The target was glutamyl-tRNA synthetase from Nocardiopsis, possibly a single domain of it.

Target sequence: MKPGIGAEMLTASIAAFSDESLTWDAESLKGALEQAGAAQGLKLGKAQAPVRAAVTGRAVGLSLFESLELLGRERILERLRAALERLNT

Starting nanobody, numbered sequentially like the target: QVQLQESGGGLVQAGGSLRLSCAASAAGLTIDYMGWYRQAPGKERAAAAAANSDGDTLAADSVKGRFTISRDNAKNTVYLQMNSLKPEDTAVYYCAARPAGGGLYKYWGQGTQVTVSS

Backbone model:
Amino acid sequence: MKPGIGAEMLTASIAAFSDESLTWDAESLKGALEQAGAAQGLKLGKAQAPVRAAVTGRAVGLSLFESLELLGRERILERLRAALERLNT
Amino acid sequence: QVQLQESGGGLVQAGGSLRLSCAASAAGLTIDYMGWYRQAPGKERAAAAAANSDGDTLAADSVKGRFTISRDNAKNTVYLQMNSLKPEDTAVYYCAARPAGGGLYKYWGQGTQVTVSS
Repeated sequence: MKPGIGAEMLTASIAAFSDESLTWDAESLKGALEQAGAAQGLKLGKAQAPVRAAVTGRAVGLSLFESLELLGRERILERLRAALERLNT
Repeated sequence: QVQLQESGGGLVQAGGSLRLSCAASAAGLTIDYMGWYRQAPGKERAAAAAANSDGDTLAADSVKGRFTISRDNAKNTVYLQMNSLKPEDTAVYYCAARPAGGGLYKYWGQGTQVTVSS
């Protein structure tokens, strides 16, 4: 992942997941992240990497989107903001 | 191509326990994900707990510490042990399963009613 792209993806993801009209299910979350990634010139595989690192830490047995679904909007935003803050220091 | 049969719902007093079961029949398919979702009256269906075939599990904060999901891969069956039940847990509980290679598409059971009285 190129320098700076992680922070841009985290920022875009926070914006997308803060949208209260976004249905909090795995399919809708995948679509939202895919759109945010495309705006950064990234395919979903690369777009999701900084989000996966921020949300799950190390090993995750469930898919990213099913994990996002279970953890819920508030927990996810908390982890994304914390990860972004680390990159900015 | 996945059929799901929930069982174990019913009426229980607050503070009580209930164990839900869901068996999947999936002719020749490997099931990557099995989970429990619930829909309370007037609310959207929400994820409660899930397990993959490797034994990893995750639960929603609202049920963490009270509900335990477990999975028997040989039987393609998932269980939800529900302890310390509250009236807020009243909902139709749905089993969901996602076969390998199917993206995020889930097959759904018909649901089983859980009612927790005070």

All structures and binding effects here came from computation, not measurement.

## Candidate 1: L58E

Think of L58E as a predicted downgrade to binding. The nanobody's Leu58, in CDR2, had nestled against the target's Leu62, Ser67, Leu70 and Leu71. The glutamate version could not be placed reliably, plausibly because a charge is costly to bury among three leucines.

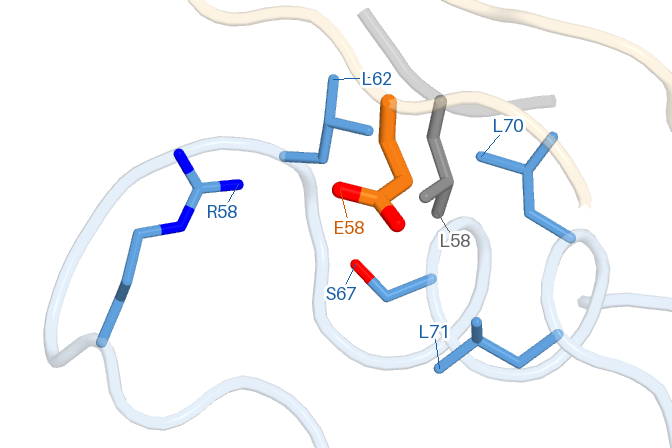
L58E near target Leu62, Ser67, Leu70 and Leu71, with the old side chain gray, the new one orange and target residues blue. The close-ups each come from a single predicted structure, whose polar contacts are dashed; the discussion ignores those that don't recur across predictions.

## Candidate 2: L104H

With the working design, still the starting sequence, as the baseline, L104H lowered predicted affinity. Leu104 in CDR3 had rested against the target's Ala26, Glu27, Lys30, Phe65 and Glu66. Histidine left the binding mode uncertain, and its polar ring may have been a poor match for the greasy alanine and phenylalanine.

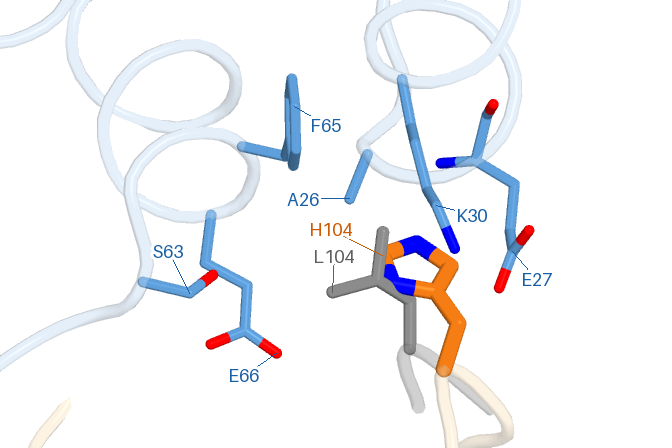
L104H, overlaid on the earlier pose, near target Ala26, Glu27, Lys30, Phe65 and Glu66.

## Candidate 3: Y105F

The computed binding outlook for Y105F was negative. Tyr105 in CDR3 had only grazed the target's Glu27, yet removing its hydroxyl left no dependable model of the complex. So faint a contact did not explain the result.

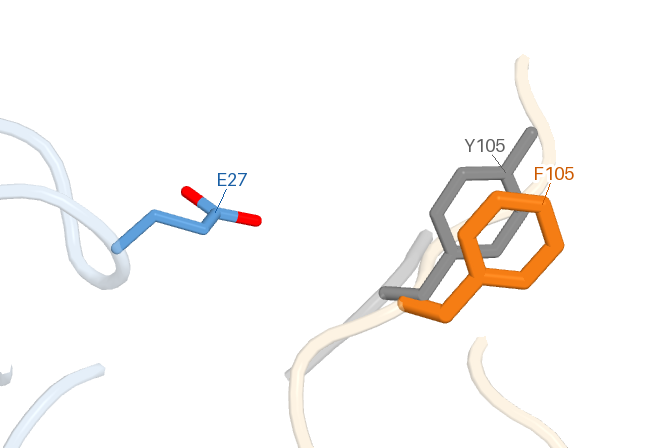
Y105F beside target Glu27.

## Candidate 4: Y33H

Due to Y33H, the modelled interaction was undermined. Tyr33 in CDR1 had leaned on the target's Leu62 and Glu66. No convincing pose emerged with histidine, whose smaller, more polar ring probably covered the leucine less well.

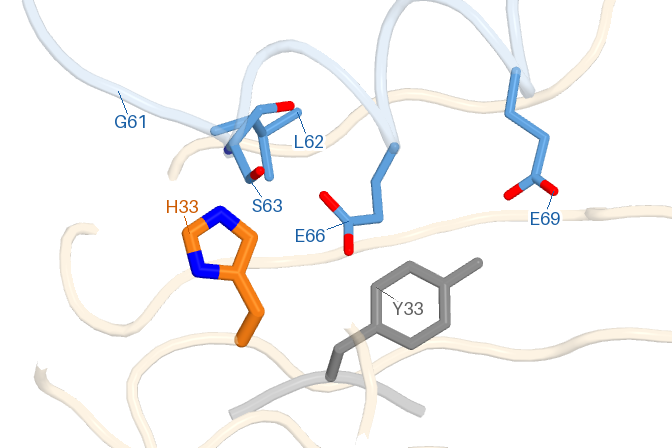
Y33H near target Leu62 and Glu66.

## Candidate 5: R98Y

R98Y amounted to a downgrade in predicted binding. Arg98 in CDR3 had lain against the target's Glu66 and formed a salt bridge with it. The tyrosine variant's placement was unclear, but a neutral ring could not have supplied that charge pairing.

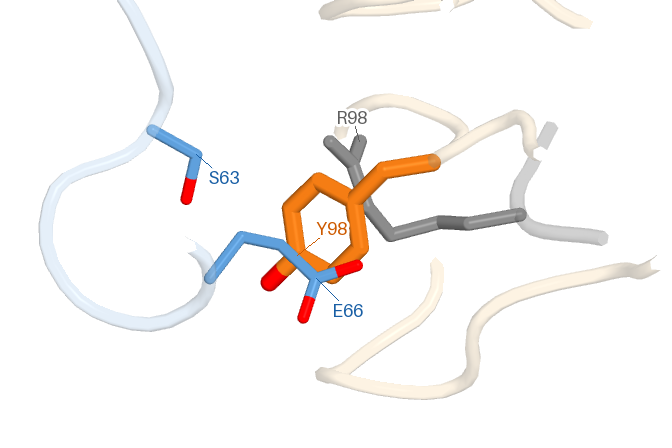
R98Y near target Ser63 and Glu66.

## Candidate 6: N52L

Relative to the working design, N52L sharply lowered predicted affinity. Asn52 in CDR2 had touched the target's loop at Gly61 and hydrogen-bonded to its backbone. Leucine is similar in size but has no polar group to make that bond, which may be why the complex could no longer be modelled with confidence.

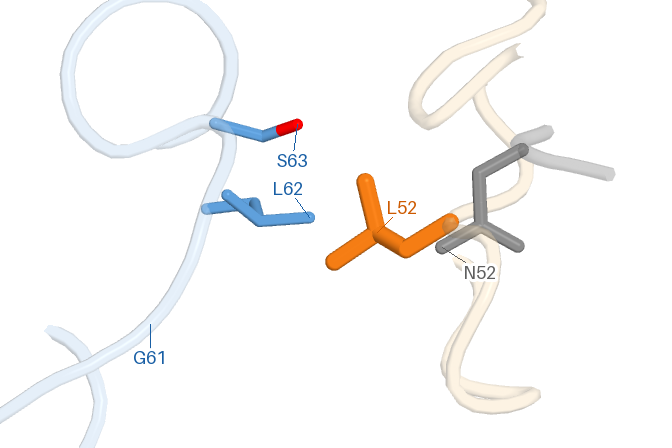
N52L near target Gly61, Leu62 and Ser63.

## Candidate 7: Y105R

For Y105R, the computed binding outlook was positive, and this candidate became the working design. Like the tyrosine before it, the nanobody's Arg105 only brushed the target's Glu27, so the contacts did not account for the gain. A positive charge near that acidic residue may have helped at a distance, something neither tyrosine nor phenylalanine offered.

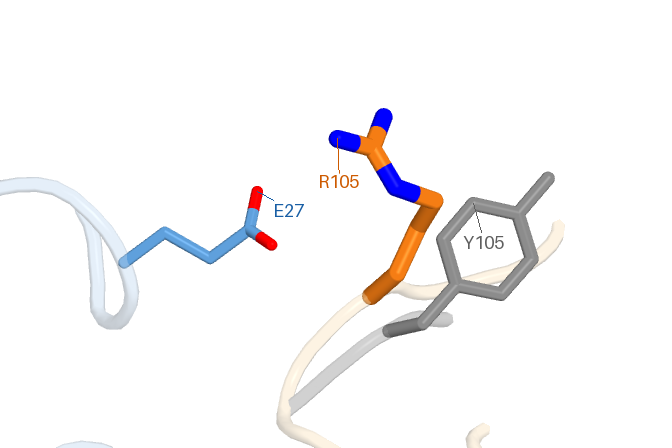
Y105R beside target Glu27.

## Candidate 8: L104F

With L104F, the modelled interaction was badly undermined. In the working design, Leu104 met the target's Ala26, Lys30, Phe65 and Glu66. Phenylalanine kept the hydrophobic character but yielded no trustworthy pose. Its broad, rigid ring may have been hard to accommodate in this version of the interface.

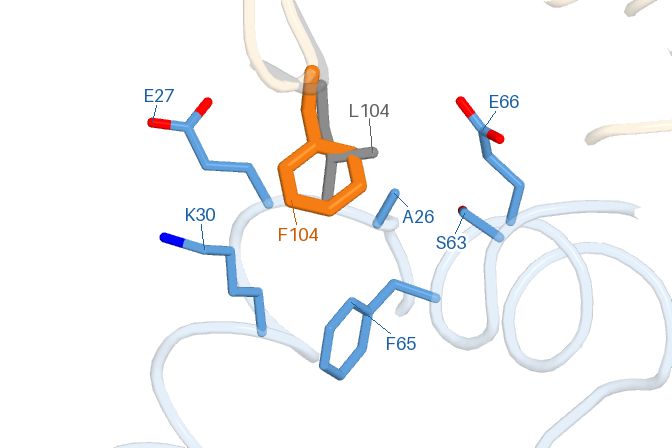
L104F near target Ala26, Lys30, Phe65 and Glu66.

## Candidate 9: D56Y

Think of D56Y as an upgrade to predicted binding, one that joined Y105R in the working design. Asp56 in CDR2 had hardly reached the target's Val60 and Gly61, whereas tyrosine settled against both and Leu62 as well. An aromatic ring likely suited this nonpolar loop better than a short, charged side chain.

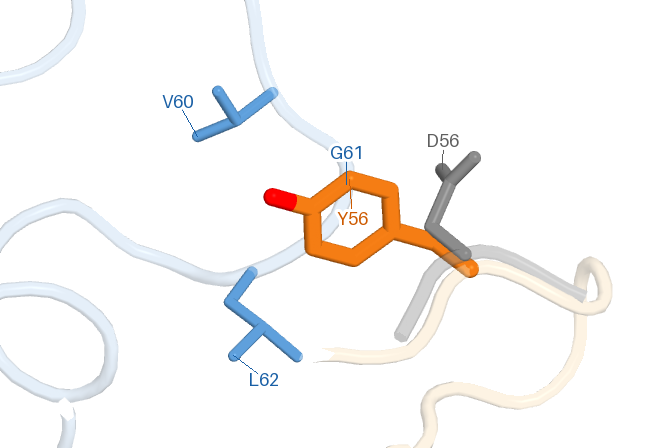
D56Y near target Val60, Gly61 and Leu62.

## Candidate 10: L104F with Tyr56 present

Against the updated working design, L104F greatly reduced predicted affinity. This time the ring could be placed. It kept leucine's contacts with the target's Ala26, Lys30, Phe65 and Glu66, lost Glu27 and picked up Ser63. That exchange hardly explained so large a drop, though the extra bulk may have fitted awkwardly.

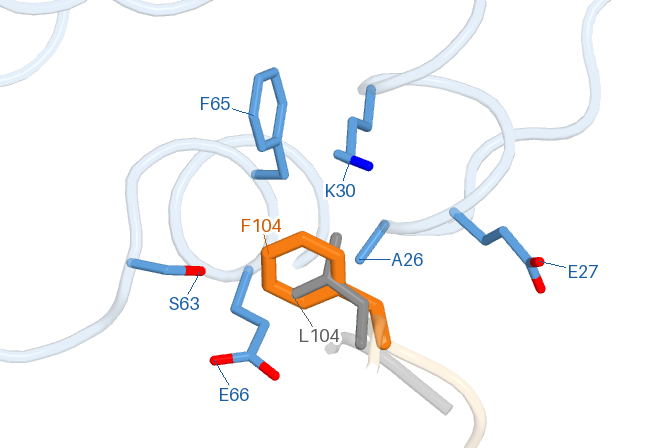
L104F among target Ala26, Glu27, Lys30, Ser63, Phe65 and Glu66.

## Candidate 11: N52H

The computed outlook for N52H was strongly negative. Histidine sat against the target's Gly61 and Leu62 but lacked asparagine's hydrogen bond to the Gly61 backbone, and the nanobody's Tyr56 also lost contact with Gly61. Together with N52L, this suggested that a well-aimed hydrogen bond mattered more here than bulk.

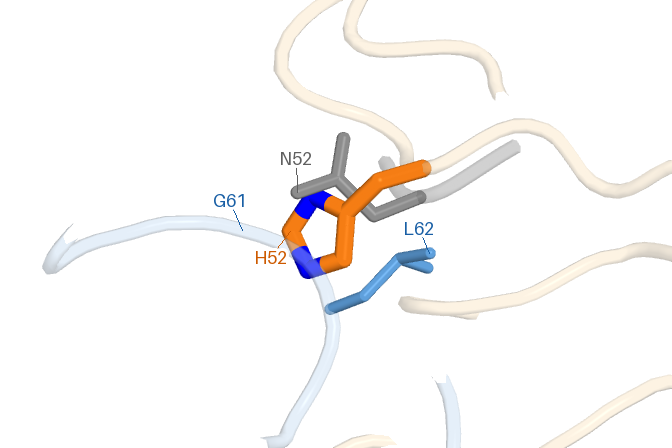
N52H near target Gly61 and Leu62.

## Candidate 12: Y33R

Due to Y33R, the predicted interaction was severely weakened. The nanobody's Tyr33 had bridged the target's Leu62 and Glu66, and although arginine might in principle pair with the glutamate, no reliable pose was found. As with histidine, the likely cost was losing a broad aromatic face against the leucine.

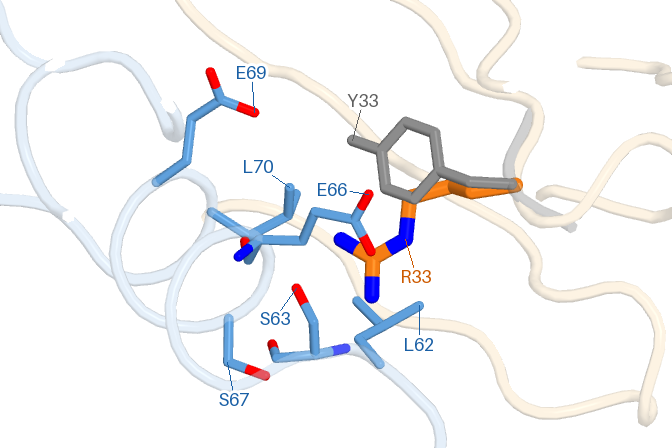
Y33R, overlaid on the earlier pose, near target Leu62, Glu66 and Glu69.

## Candidate 13: A50L

A50L was a downgrade for modelled binding. Ala50 in CDR2 had touched the target's Leu70, and leucine reached Glu66 too, but its neighbours shifted. The nanobody's Asp32 and Asn52 gained contact with target Leu62, and its Asp54 formed a salt bridge with target Arg58.

Meanwhile, the nanobody's Tyr33 lost Leu62, Ala47 lost Glu69, and Asn52 lost its hydrogen bond to Gly61. The larger side chain seemed to have traded valuable contacts for less useful ones.

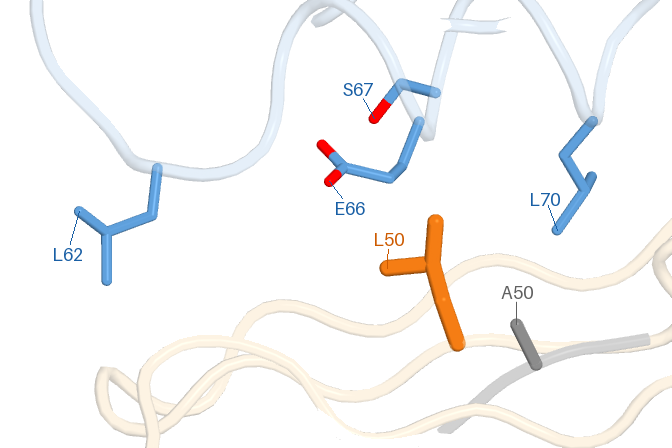
A50L near target Leu62, Glu66 and Leu70.

## Candidate 14: L104I

With the working design as the baseline, L104I left predicted affinity about level and was not kept. Isoleucine retained the target's Ala26, Glu27, Lys30 and Phe65 while giving up Glu66. A hydrophobic side chain of the same size apparently served equally well.

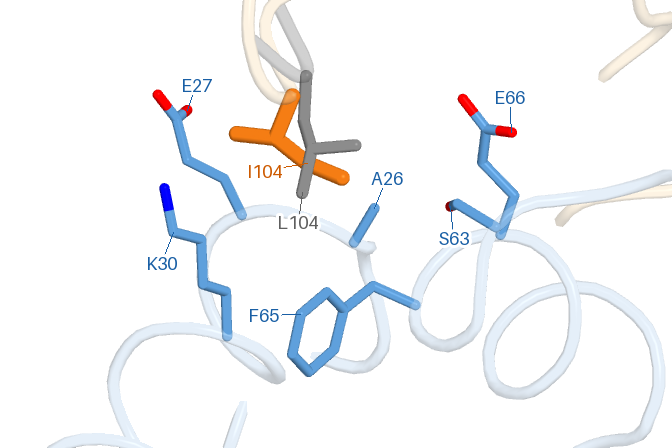
L104I near target Ala26, Glu27, Lys30, Phe65 and Glu66.

## Candidate 15: A50G

The computed binding outlook for A50G was positive, and it entered the working design alongside D56Y and Y105R. Glycine only skimmed the target's Leu70, where alanine had made fuller contact. Elsewhere, the nanobody's Asn52 gained target Leu62 and its Leu104 let go of Glu66. Given the A50L result, less bulk here may have let the surrounding residues seat more comfortably.

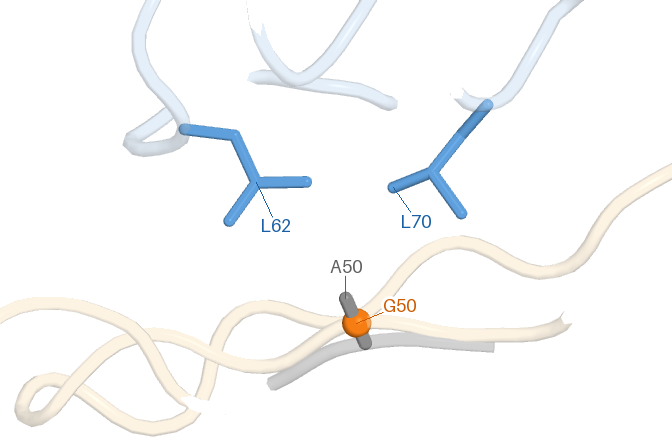
A50G near target Leu62 and Leu70.

## Candidate 16: L104F with Gly50 present

Under L104F, the modelled interaction was essentially undisturbed, and the working design kept its leucine. Phenylalanine preserved contacts with the target's Ala26, Glu27, Lys30 and Phe65 and added Ser63 and Glu66, to no clear benefit. Only Gly50 distinguished this from candidate 10, so that change may have allowed a fit more tolerant of the ring.

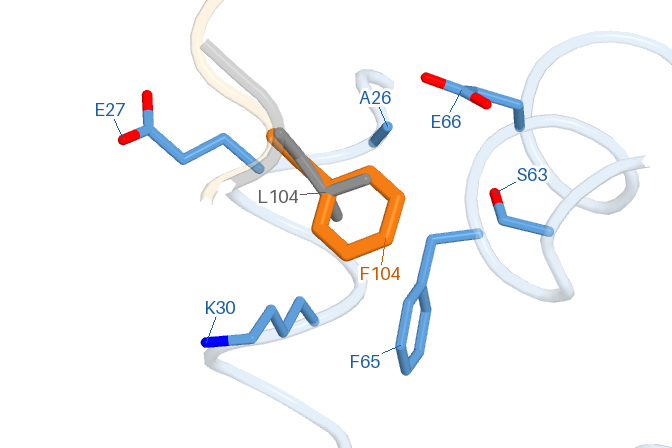
L104F among target Ala26, Glu27, Lys30, Ser63, Phe65 and Glu66.

## Candidate 17: R98L

Think of R98L as a large predicted downgrade to binding. The nanobody's Arg98 had formed a salt bridge with the target's Glu66, which leucine scarcely reached. Lys106 in CDR3 took up contact and a salt bridge with Glu66, but Tyr56 lost target Gly61 and Leu104 lost Ala26 and Glu27. As R98Y had suggested, the charge seemed to belong at position 98, where it may have helped hold the wider interface in place.

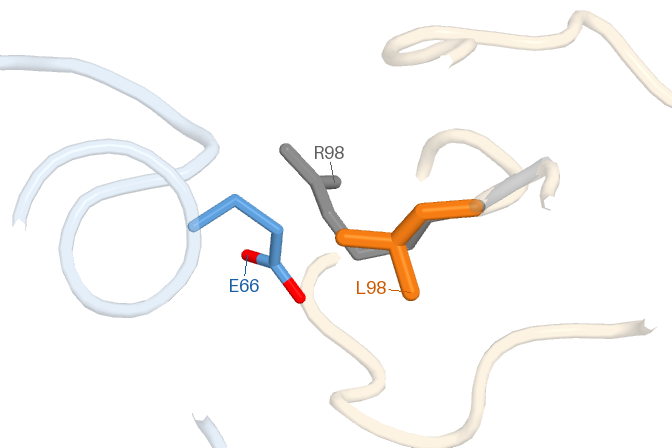
R98L beside target Glu66, with the earlier nanobody overlaid on the new pose.

## What the target wanted

The best design was candidate 15, carrying A50G, D56Y and Y105R. Its predicted binding was far better than the starting nanobody's, and its interface was modelled with confidence.

Final sequence: QVQLQESGGGLVQAGGSLRLSCAASAAGLTIDYMGWYRQAPGKERAAAAGANSDGYTLAADSVKGRFTISRDNAKNTVYLQMNSLKPEDTAVYYCAARPAGGGLRKYWGQGTQVTVSS

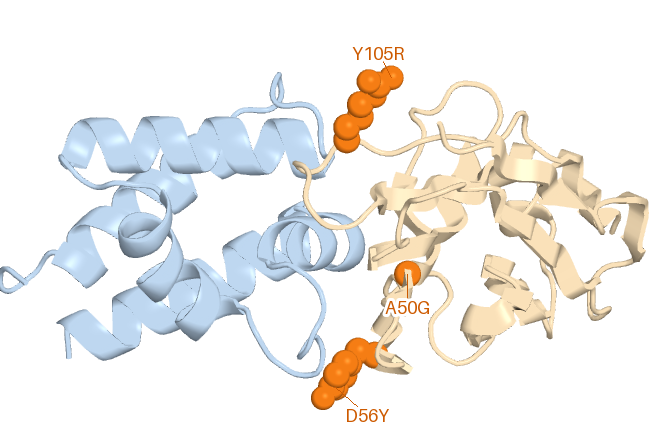
The final complex, with the target pale blue, the nanobody pale orange and the side chains that differed from the start as orange spheres.

The predictions favored nonpolar cover for the target's loop and nearby leucines. The nanobody's Leu58 lay against Leu62, Leu70 and Leu71, Tyr33 against Leu62 and Glu66, and Tyr56 against Val60 and Gly61. At position 104, leucine or isoleucine suited the patch around target Ala26 and Phe65, while phenylalanine at best broke even.

Among polar contacts, they favored the nanobody's Asn52 for its hydrogen bond to the Gly61 backbone and Arg98 for its salt bridge with Glu66. Arginine was also preferred at 105, near target Glu27, for less certain reasons. Other modelled contacts were never tested by replacement: the nanobody's Tyr37 hydrogen-bonded to Glu69, Lys106 paired with that same glutamate, Ala47 touched Glu69 and Leu70, and Asp61 paired with Arg75.

Finally, the predictions favored keeping nanobody position 50 as small as possible, and avoiding an acid at 58, histidine at 104, histidine or arginine at 33, leucine or histidine at 52, and uncharged side chains at 98.